# Reading the interface between a minibinder and a Rieske protein

We begin with a 75-residue helical minibinder, resting against the loops and strands of a Rieske (2Fe-2S) protein from an Actinomycetota bacterium. Every structure and binding effect we will discuss is a prediction, and nothing has been measured.

Target sequence: MPTHRVPGFTAPAPGDLTTVDVAGRKLAVTVEDGQAYAFDDACTHMRCSLSGGEVEDGAVICPCHFAAFDLATGAVRSGPAEEPLRCYRAQLADGTLVLEVPE

Starting design: SRERKLALAVRIFGKQPRRRQEELLDLHGRYLRFLETGDESLVTADERSAVESNFSPEGVREFYARASAVYERNR

Folding the sequences together gives this model.
């Protein structure tokens, strides 16, 4: 699995998300309790941008119809989405976001 | 809880661009009129399912009221 480094990464405020473009993919990224989480930015319901939503109680909530996905696993916690998010291993190392993204 | 979900939805609503806010108010407003009139042409099946995934009828009314207040405050 290729490792991608995003130096100078500014973590979003707690509960917020930002995006990165890595390996031709647009990913949403959030930081919860010092842990980075990365997943596809497109909601599995209607492909709305999850980075416009919010993180609450270990879930990301889509801004279009409020579908909720578990941050750690991408599992659907509440609809209308029916398919899980694809999640990618992410970690912060000295101001660098380190991602494992297939190509 | 019900109140926590409503507060979260309203908070997310407030962060959206104005065009997205208008789309959300339009959707939920049409759903409320569907409930009042029974006119199925007001919402598609997909739109109805999306709304009902999140809210009871009472929840939609409350979301619509709170979201409308946020929208009007930012005129």
């Amino acid at each position: 699995m290729p490792t991608h480094r995003v130096p100078g990464f500014t973590a979003p405020a707690p509960g917020d998300l930002t995006t990165v473009d890595v390996a031709g993919r647009k990913l949403a990224v959030t930081v919860e309790d010092g842990q980075a989480y990365a997943f596809d930015d497109a909601c599995t319901h209607m492909r709305c941008s999850l980075s416009g939503g919010e993180v609450e109680d270990g879930a990301v909530i889509c801004p279009c119809h409020f579908a909720a996905f578990d941050l750690a696993t991408g599992a659907v916690r509440s609809g209308p989405a029916e398919e899980p998010l694809r999640c990618y291993r992410a970690q912060l190392a000295d101001g660098t976001l380190v991602l494992e993204v297939p190509e | 809880s019900r109140e926590r979900k409503l507060a979260l939805a309203v908070r997310i609503f407030g962060k959206q661009p104005r065009r997205r806010q208008e789309e959300l108010l339009d959707l939920h407003g049409r759903y409320l009129r569907f409930l009042e009139t029974g006119d199925e042409s007001l919402v598609t099946a997909d739109e109805r399912s999306a709304v009902e995934s999140n809210f009871s009828p009472e929840g939609v009314r409350e979301f619509y009221a709170r979201a409308s207040a946020v929208y009007e405050r930012n005129r």

The binder's first helix lays R4, R11 and K15 against an acidic patch, formed by the target's D16, E54, E56 and D57. Between those charges, binder residues L8, A9 and I12 cover a surface that includes the target's I61, P63 and F66. From the third helix, binder residues A50, S53 and N54 meet the target's loops around H65 and P80, while the binder's F55 and F63 also lean on target F66.

We compare each variant with the best design so far, which we call the reference. At first, that is the starting design.

## 1. R11→E

Once R11→E is made, the predicted interaction with the target is severely undermined. In the first helix, the binder's R11 lies against target E54 and forms salt bridges with E54 and E56. With glutamate there, the complex can no longer be modelled with confidence. The likely reason is that we have traded attraction for repulsion, setting an acid among acids.

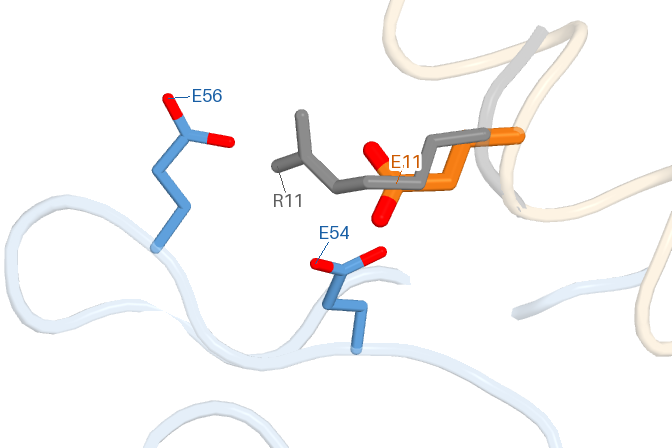
R11→E beside target E54 and E56, with the old side chain in gray, the new one in orange and target residues in blue. Each close-up shows one of several predicted models, with close polar atoms joined by dashes; some don't hold up in repeat predictions, and the text doesn't count them.

## 2. L8→N

With the L8→N variant, binding is expected to decrease relative to the reference. One turn earlier on the same helix, the binder's leucine rests on target E54, E56 and I61, whereas asparagine only grazes E56 and I61. Even acidic side chains have nonpolar stems, and a polar amide probably covers them, and the isoleucine, less well.

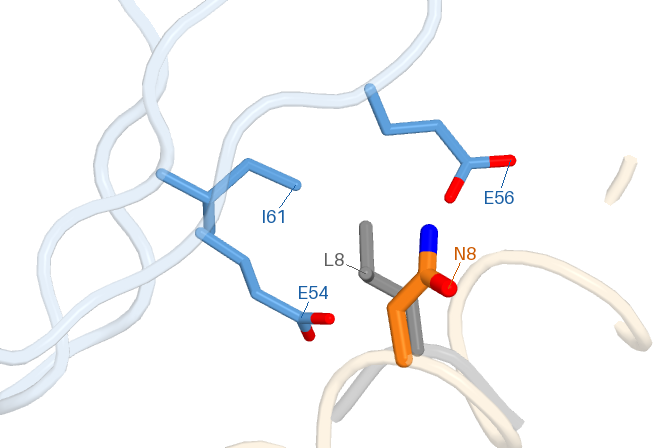
L8→N with target E54, E56 and I61.

## 3. R20→Q

If the binder undergoes R20→Q, its complex with the target is predicted to form more readily. Arginine, in the second helix, packs against target C64, while glutamine just brushes P63 and C64. These contacts do not explain the gain, though a shorter, neutral side chain may be easier to accommodate here. We carry Q20 forward in the new reference.

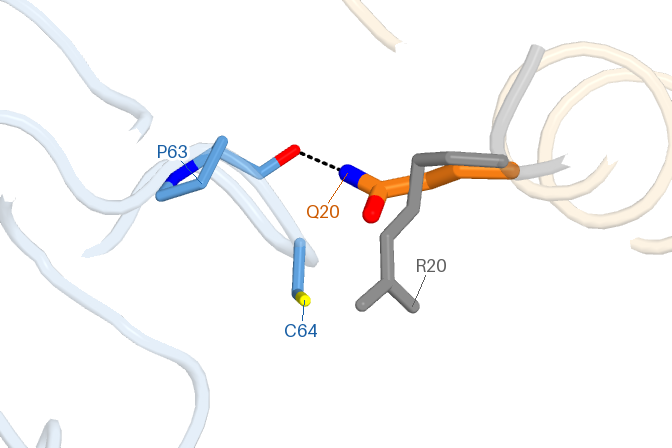
R20→Q near target P63 and C64.

## 4. S49→R

The modelled interaction made by the S49→R variant gains strength over the reference. Serine, in the third helix, has no lasting contact with the target. Arginine reaches far enough to skim target H45, P80 and E82, and the binder's D46 gains a hydrogen bond to H45. Both that bond and a positive charge near E82 plausibly help. R49 joins Q20 in the reference.

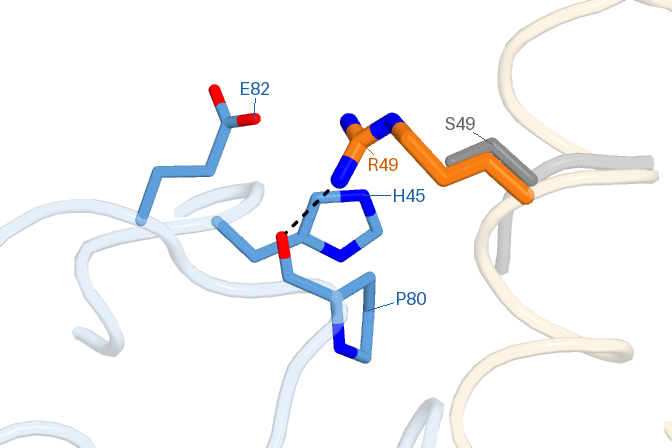
S49→R with target H45, P80 and E82.

## 5. V60→T

The predicted effect of V60→T on binding, judged against the reference, is neutral. This position is in the binder's fourth helix, and neither residue holds a contact with the target. Swapping a methyl for a hydroxyl therefore seems to matter little, and we keep valine.

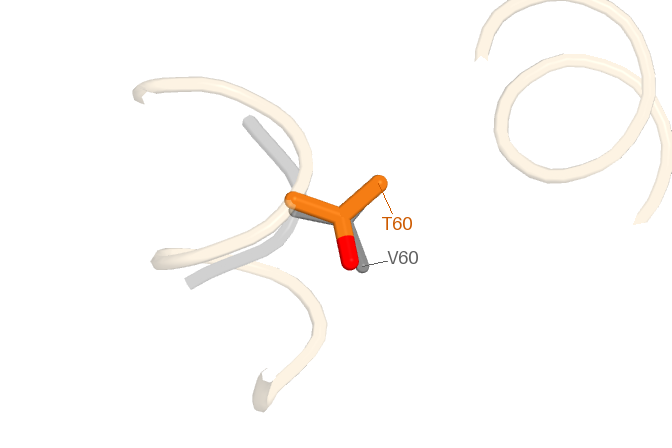
V60→T, with no target residue close enough to be drawn.

## 6. R48→L

Once R48→L is made, the computed interaction stays about as it is in the reference. Although it is next to R49 in the binder's third helix, position 48 does not engage the target with either side chain. Neighbours in a helix point in different directions, which may be why this charge is dispensable. The reference is unchanged.

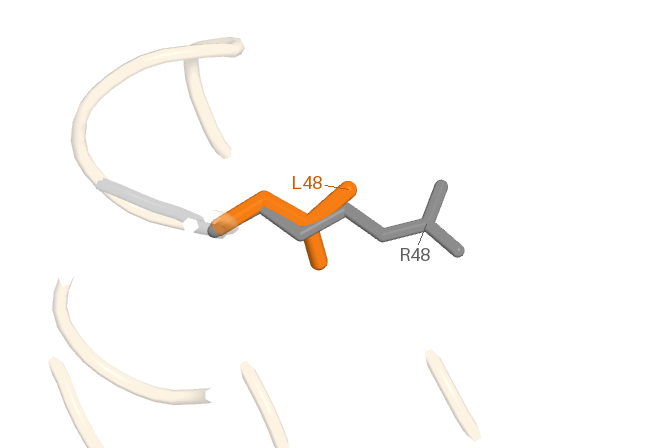
R48→L, with no target residue within drawing range.

## 7. I12→L

For the I12→L variant, we expect binding to fall relative to the reference. Isoleucine, in the first helix, nestles against target E54, I61, P63 and F66. Leucine exchanges the P63 contact for one with G53, and the binder's L8 shifts from target E56 toward E54. These side chains are isomers, so the lesson appears to be shape: where the chain branches affects how it fits.

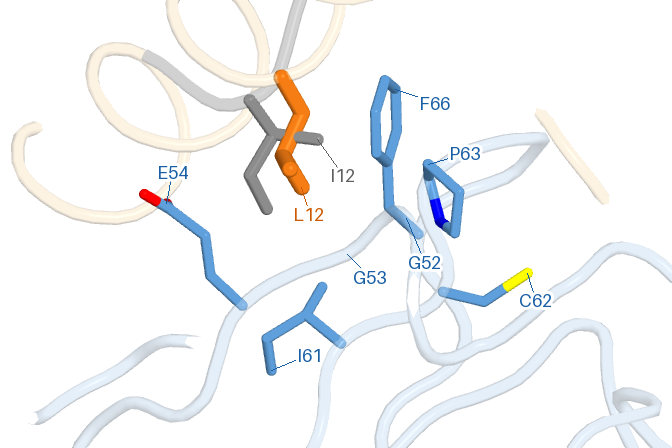
I12→L among target G52, G53, E54, I61, C62, P63 and F66.

## 8. R11→L

If the binder undergoes R11→L, the complex is predicted to form far less readily. The salt bridges to target E54 and E56 disappear, and leucine hardly reaches E54, although the binder's L8 gains packing there. Compare this with the glutamate variant. Leucine brings no repelling charge and still costs a great deal, which suggests that arginine's own charge and reach are what count.

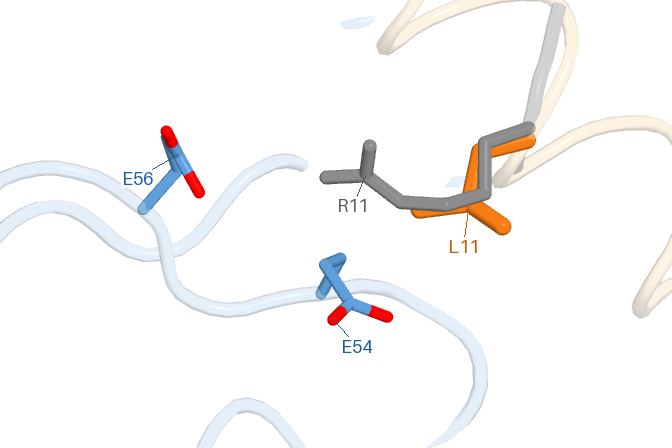
R11→L beside target E54 and E56.

## 9. R49→I

The modelled interaction of the R49→I variant loses strength against the reference. Of the target residues that arginine skims, H45, P80 and E82, isoleucine retains only a faint touch on P80. The binder's L8 gains packing on target E54, but its D46 loses the hydrogen bond to H45. That bond is also absent with serine at 49, so the long, basic side chain may help organize this edge of the interface.

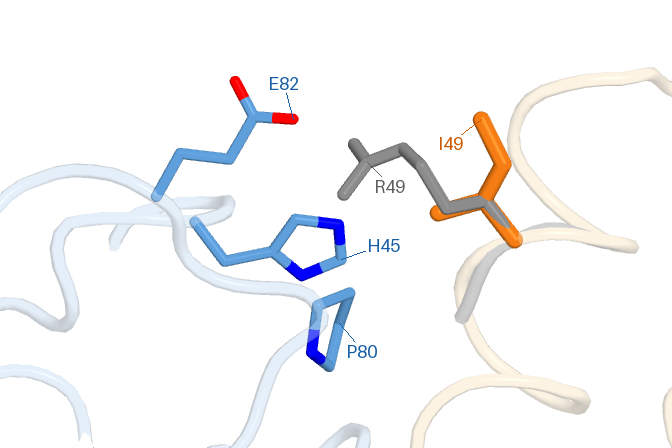
R49→I with target H45, P80 and E82.

## 10. S53→W

The predicted effect of S53→W, judged against the reference, is a large reduction in binding. In the third helix, the small serine sits against target G79 and P80. Tryptophan keeps those contacts, packs on S78, and hydrogen-bonds to S78 and the G79 backbone.

Locally that looks attractive, but look further out. The binder's D46 loses its bond to target H45, and its F55 comes off target F66. The bulky ring probably wedges the surrounding interface out of position.

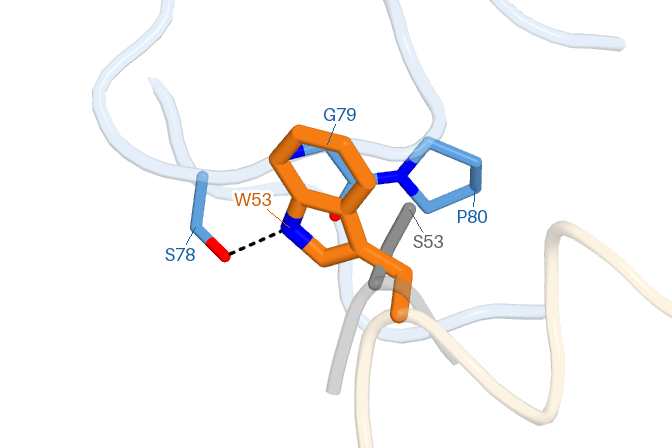
S53→W against target S78, G79 and P80.

## 11. F63→M

Once F63→M is made, the predicted interaction is essentially preserved. Phenylalanine, in the binder's fourth helix, packs on target F66, and methionine gives up that contact. Meanwhile, binder L24 settles on F66, binder K15 packs on target E54, and binder N54 bonds to target S78. These adjustments may make up for the missing ring. With no clear gain, we keep F63.

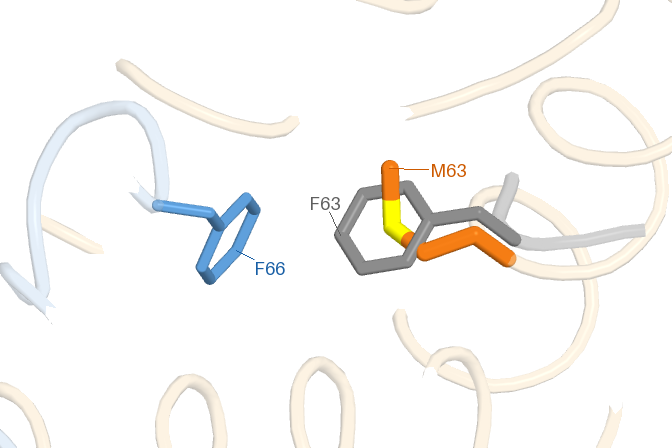
F63→M near target F66.

## 12. L24→R

With the L24→R variant, binding is expected to weaken relative to the reference. Leucine, in the second helix, lightly touches target P63 and C64. Arginine packs on C64 and hydrogen-bonds to its backbone, while the binder's R49 gains a salt bridge to target E82. The added contacts do not account for the loss. Still, position 20 also fares better without arginine near C64, so this loop may be a poor host for that large, charged group.

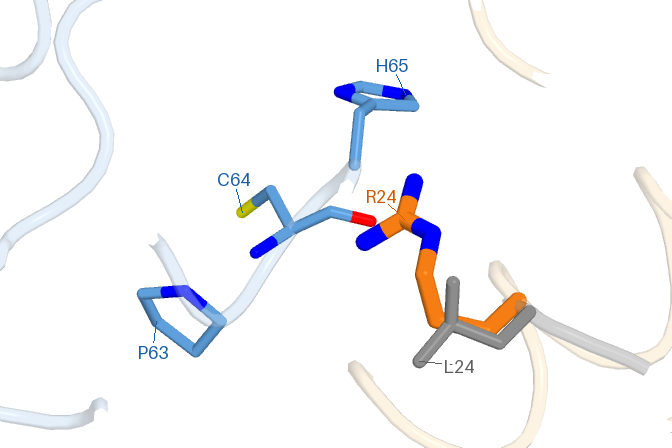
L24→R beside target P63, C64 and H65.

## 13. Q16→V

If the binder undergoes Q16→V, the complex is predicted to form about as readily. From the loop after the first helix, glutamine hydrogen-bonds to the backbone of target G52 and packs on P63. Valine only grazes them, but binder L24 gains packing on target F66, and binder R49 pairs with target E82. Either the hydrogen bond is worth little or these gains offset it. Q16 stays.

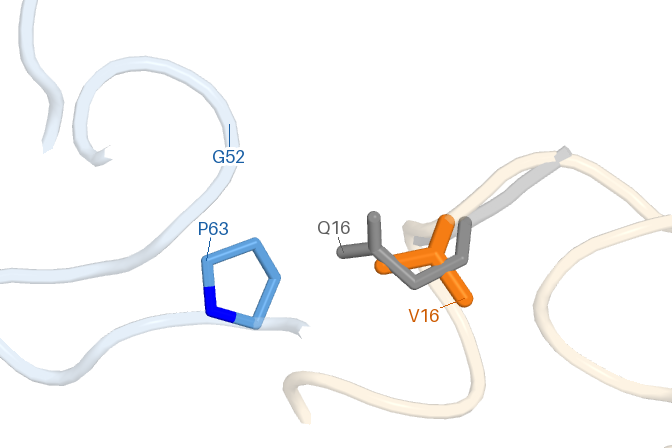
Q16→V with target G52 and P63.

## 14. D46→E

The computed interaction of the D46→E variant loses strength against the reference. Both acids, in the binder's third helix, hydrogen-bond to target H45, and the variant also shows binder R49 paired with target E82. The contacts alone leave the result unexplained. Perhaps the longer, more flexible glutamate pays more to hold the same bond.

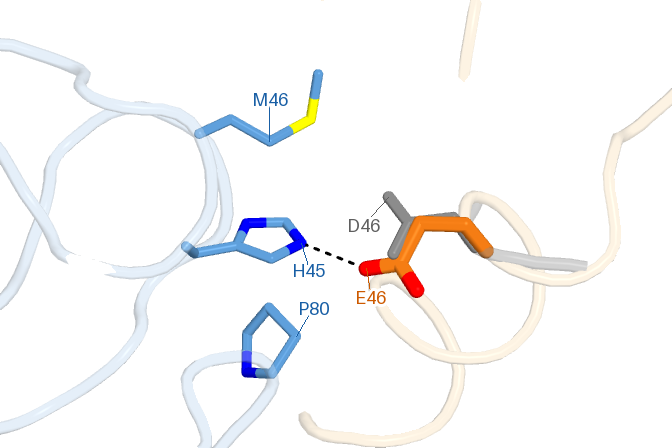
D46→E near target H45, M46 and P80.

## 15. A9→W

The predicted effect of A9→W on binding, judged against the reference, is an improvement. Both side chains pack on target F66 from the first helix, but tryptophan offers a broad aromatic face where alanine has only a methyl.

The surroundings adjust too. Binder N54 trades its packing on F66 for hydrogen bonds to the F66 backbone and target S78, binder L8 leaves target I61, and binder R49 pairs with target E82. That salt bridge also appears in variants that bring no gain, so fuller coverage of F66 is the likelier explanation. W9 enters the reference.

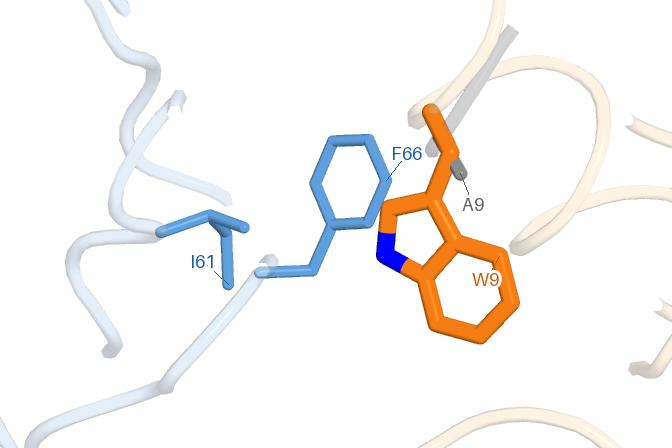
A9→W with target I61 and F66.

## 16. F34→Y

Once F34→Y is made, the modelled interaction remains much as in the reference. Neither ring makes a steady contact with the target from this position in the binder's second helix, so the added hydroxyl seems to have nothing to offer the interface. We keep F34.

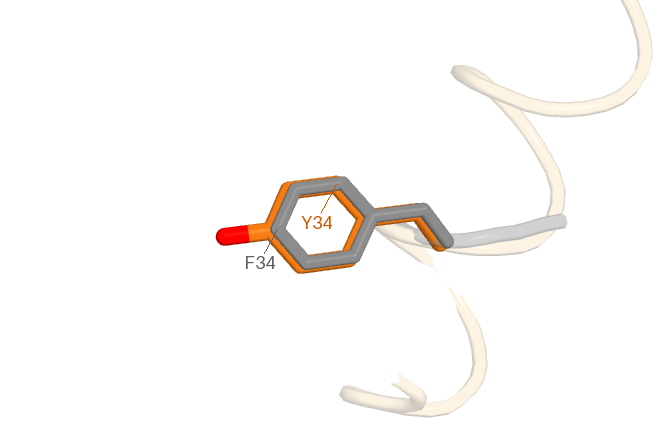
F34→Y, with no target residue near enough to be shown.

## What this target wants from a binder

The best design overall comes from variant 15 and carries A9→W, R20→Q and S49→R. It is predicted to bind far better than the starting design, with a confidently modelled interface.

Final design: SRERKLALWVRIFGKQPRRQQEELLDLHGRYLRFLETGDESLVTADERRAVESNFSPEGVREFYARASAVYERNR

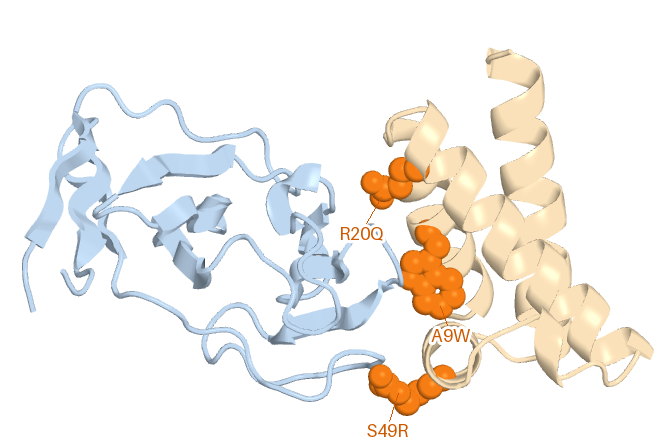
The whole final complex, with the target in pale blue, the binder in pale orange and the side chains that differ from the start as orange spheres.

The predictions favor a first helix that answers the target's acidic patch with positive charge, above all arginine at binder position 11 facing E54 and E56. The binder's R4 and K15 form salt bridges alongside it, though neither is tested by an edit. Between the charges, the preference is for well-fitted nonpolar side chains: leucine at 8, isoleucine at 12 and tryptophan at 9, the last two against target F66.

On the binder's third helix, the predictions favor the short aspartate at 46 for target H45, arginine at 49 near target E82, and a small residue at 53 against target G79 and P80. Binder N54 supplies further hydrogen bonds, while binder positions 16, 34, 48, 60 and 63 tolerate the substitutions tried.

What they discourage is removing or reversing the charge at binder position 11, making 8 polar, changing the branching at 12 and crowding 53. Near the target's C64, they also disfavor arginine, preferring glutamine at binder position 20 and leucine at 24.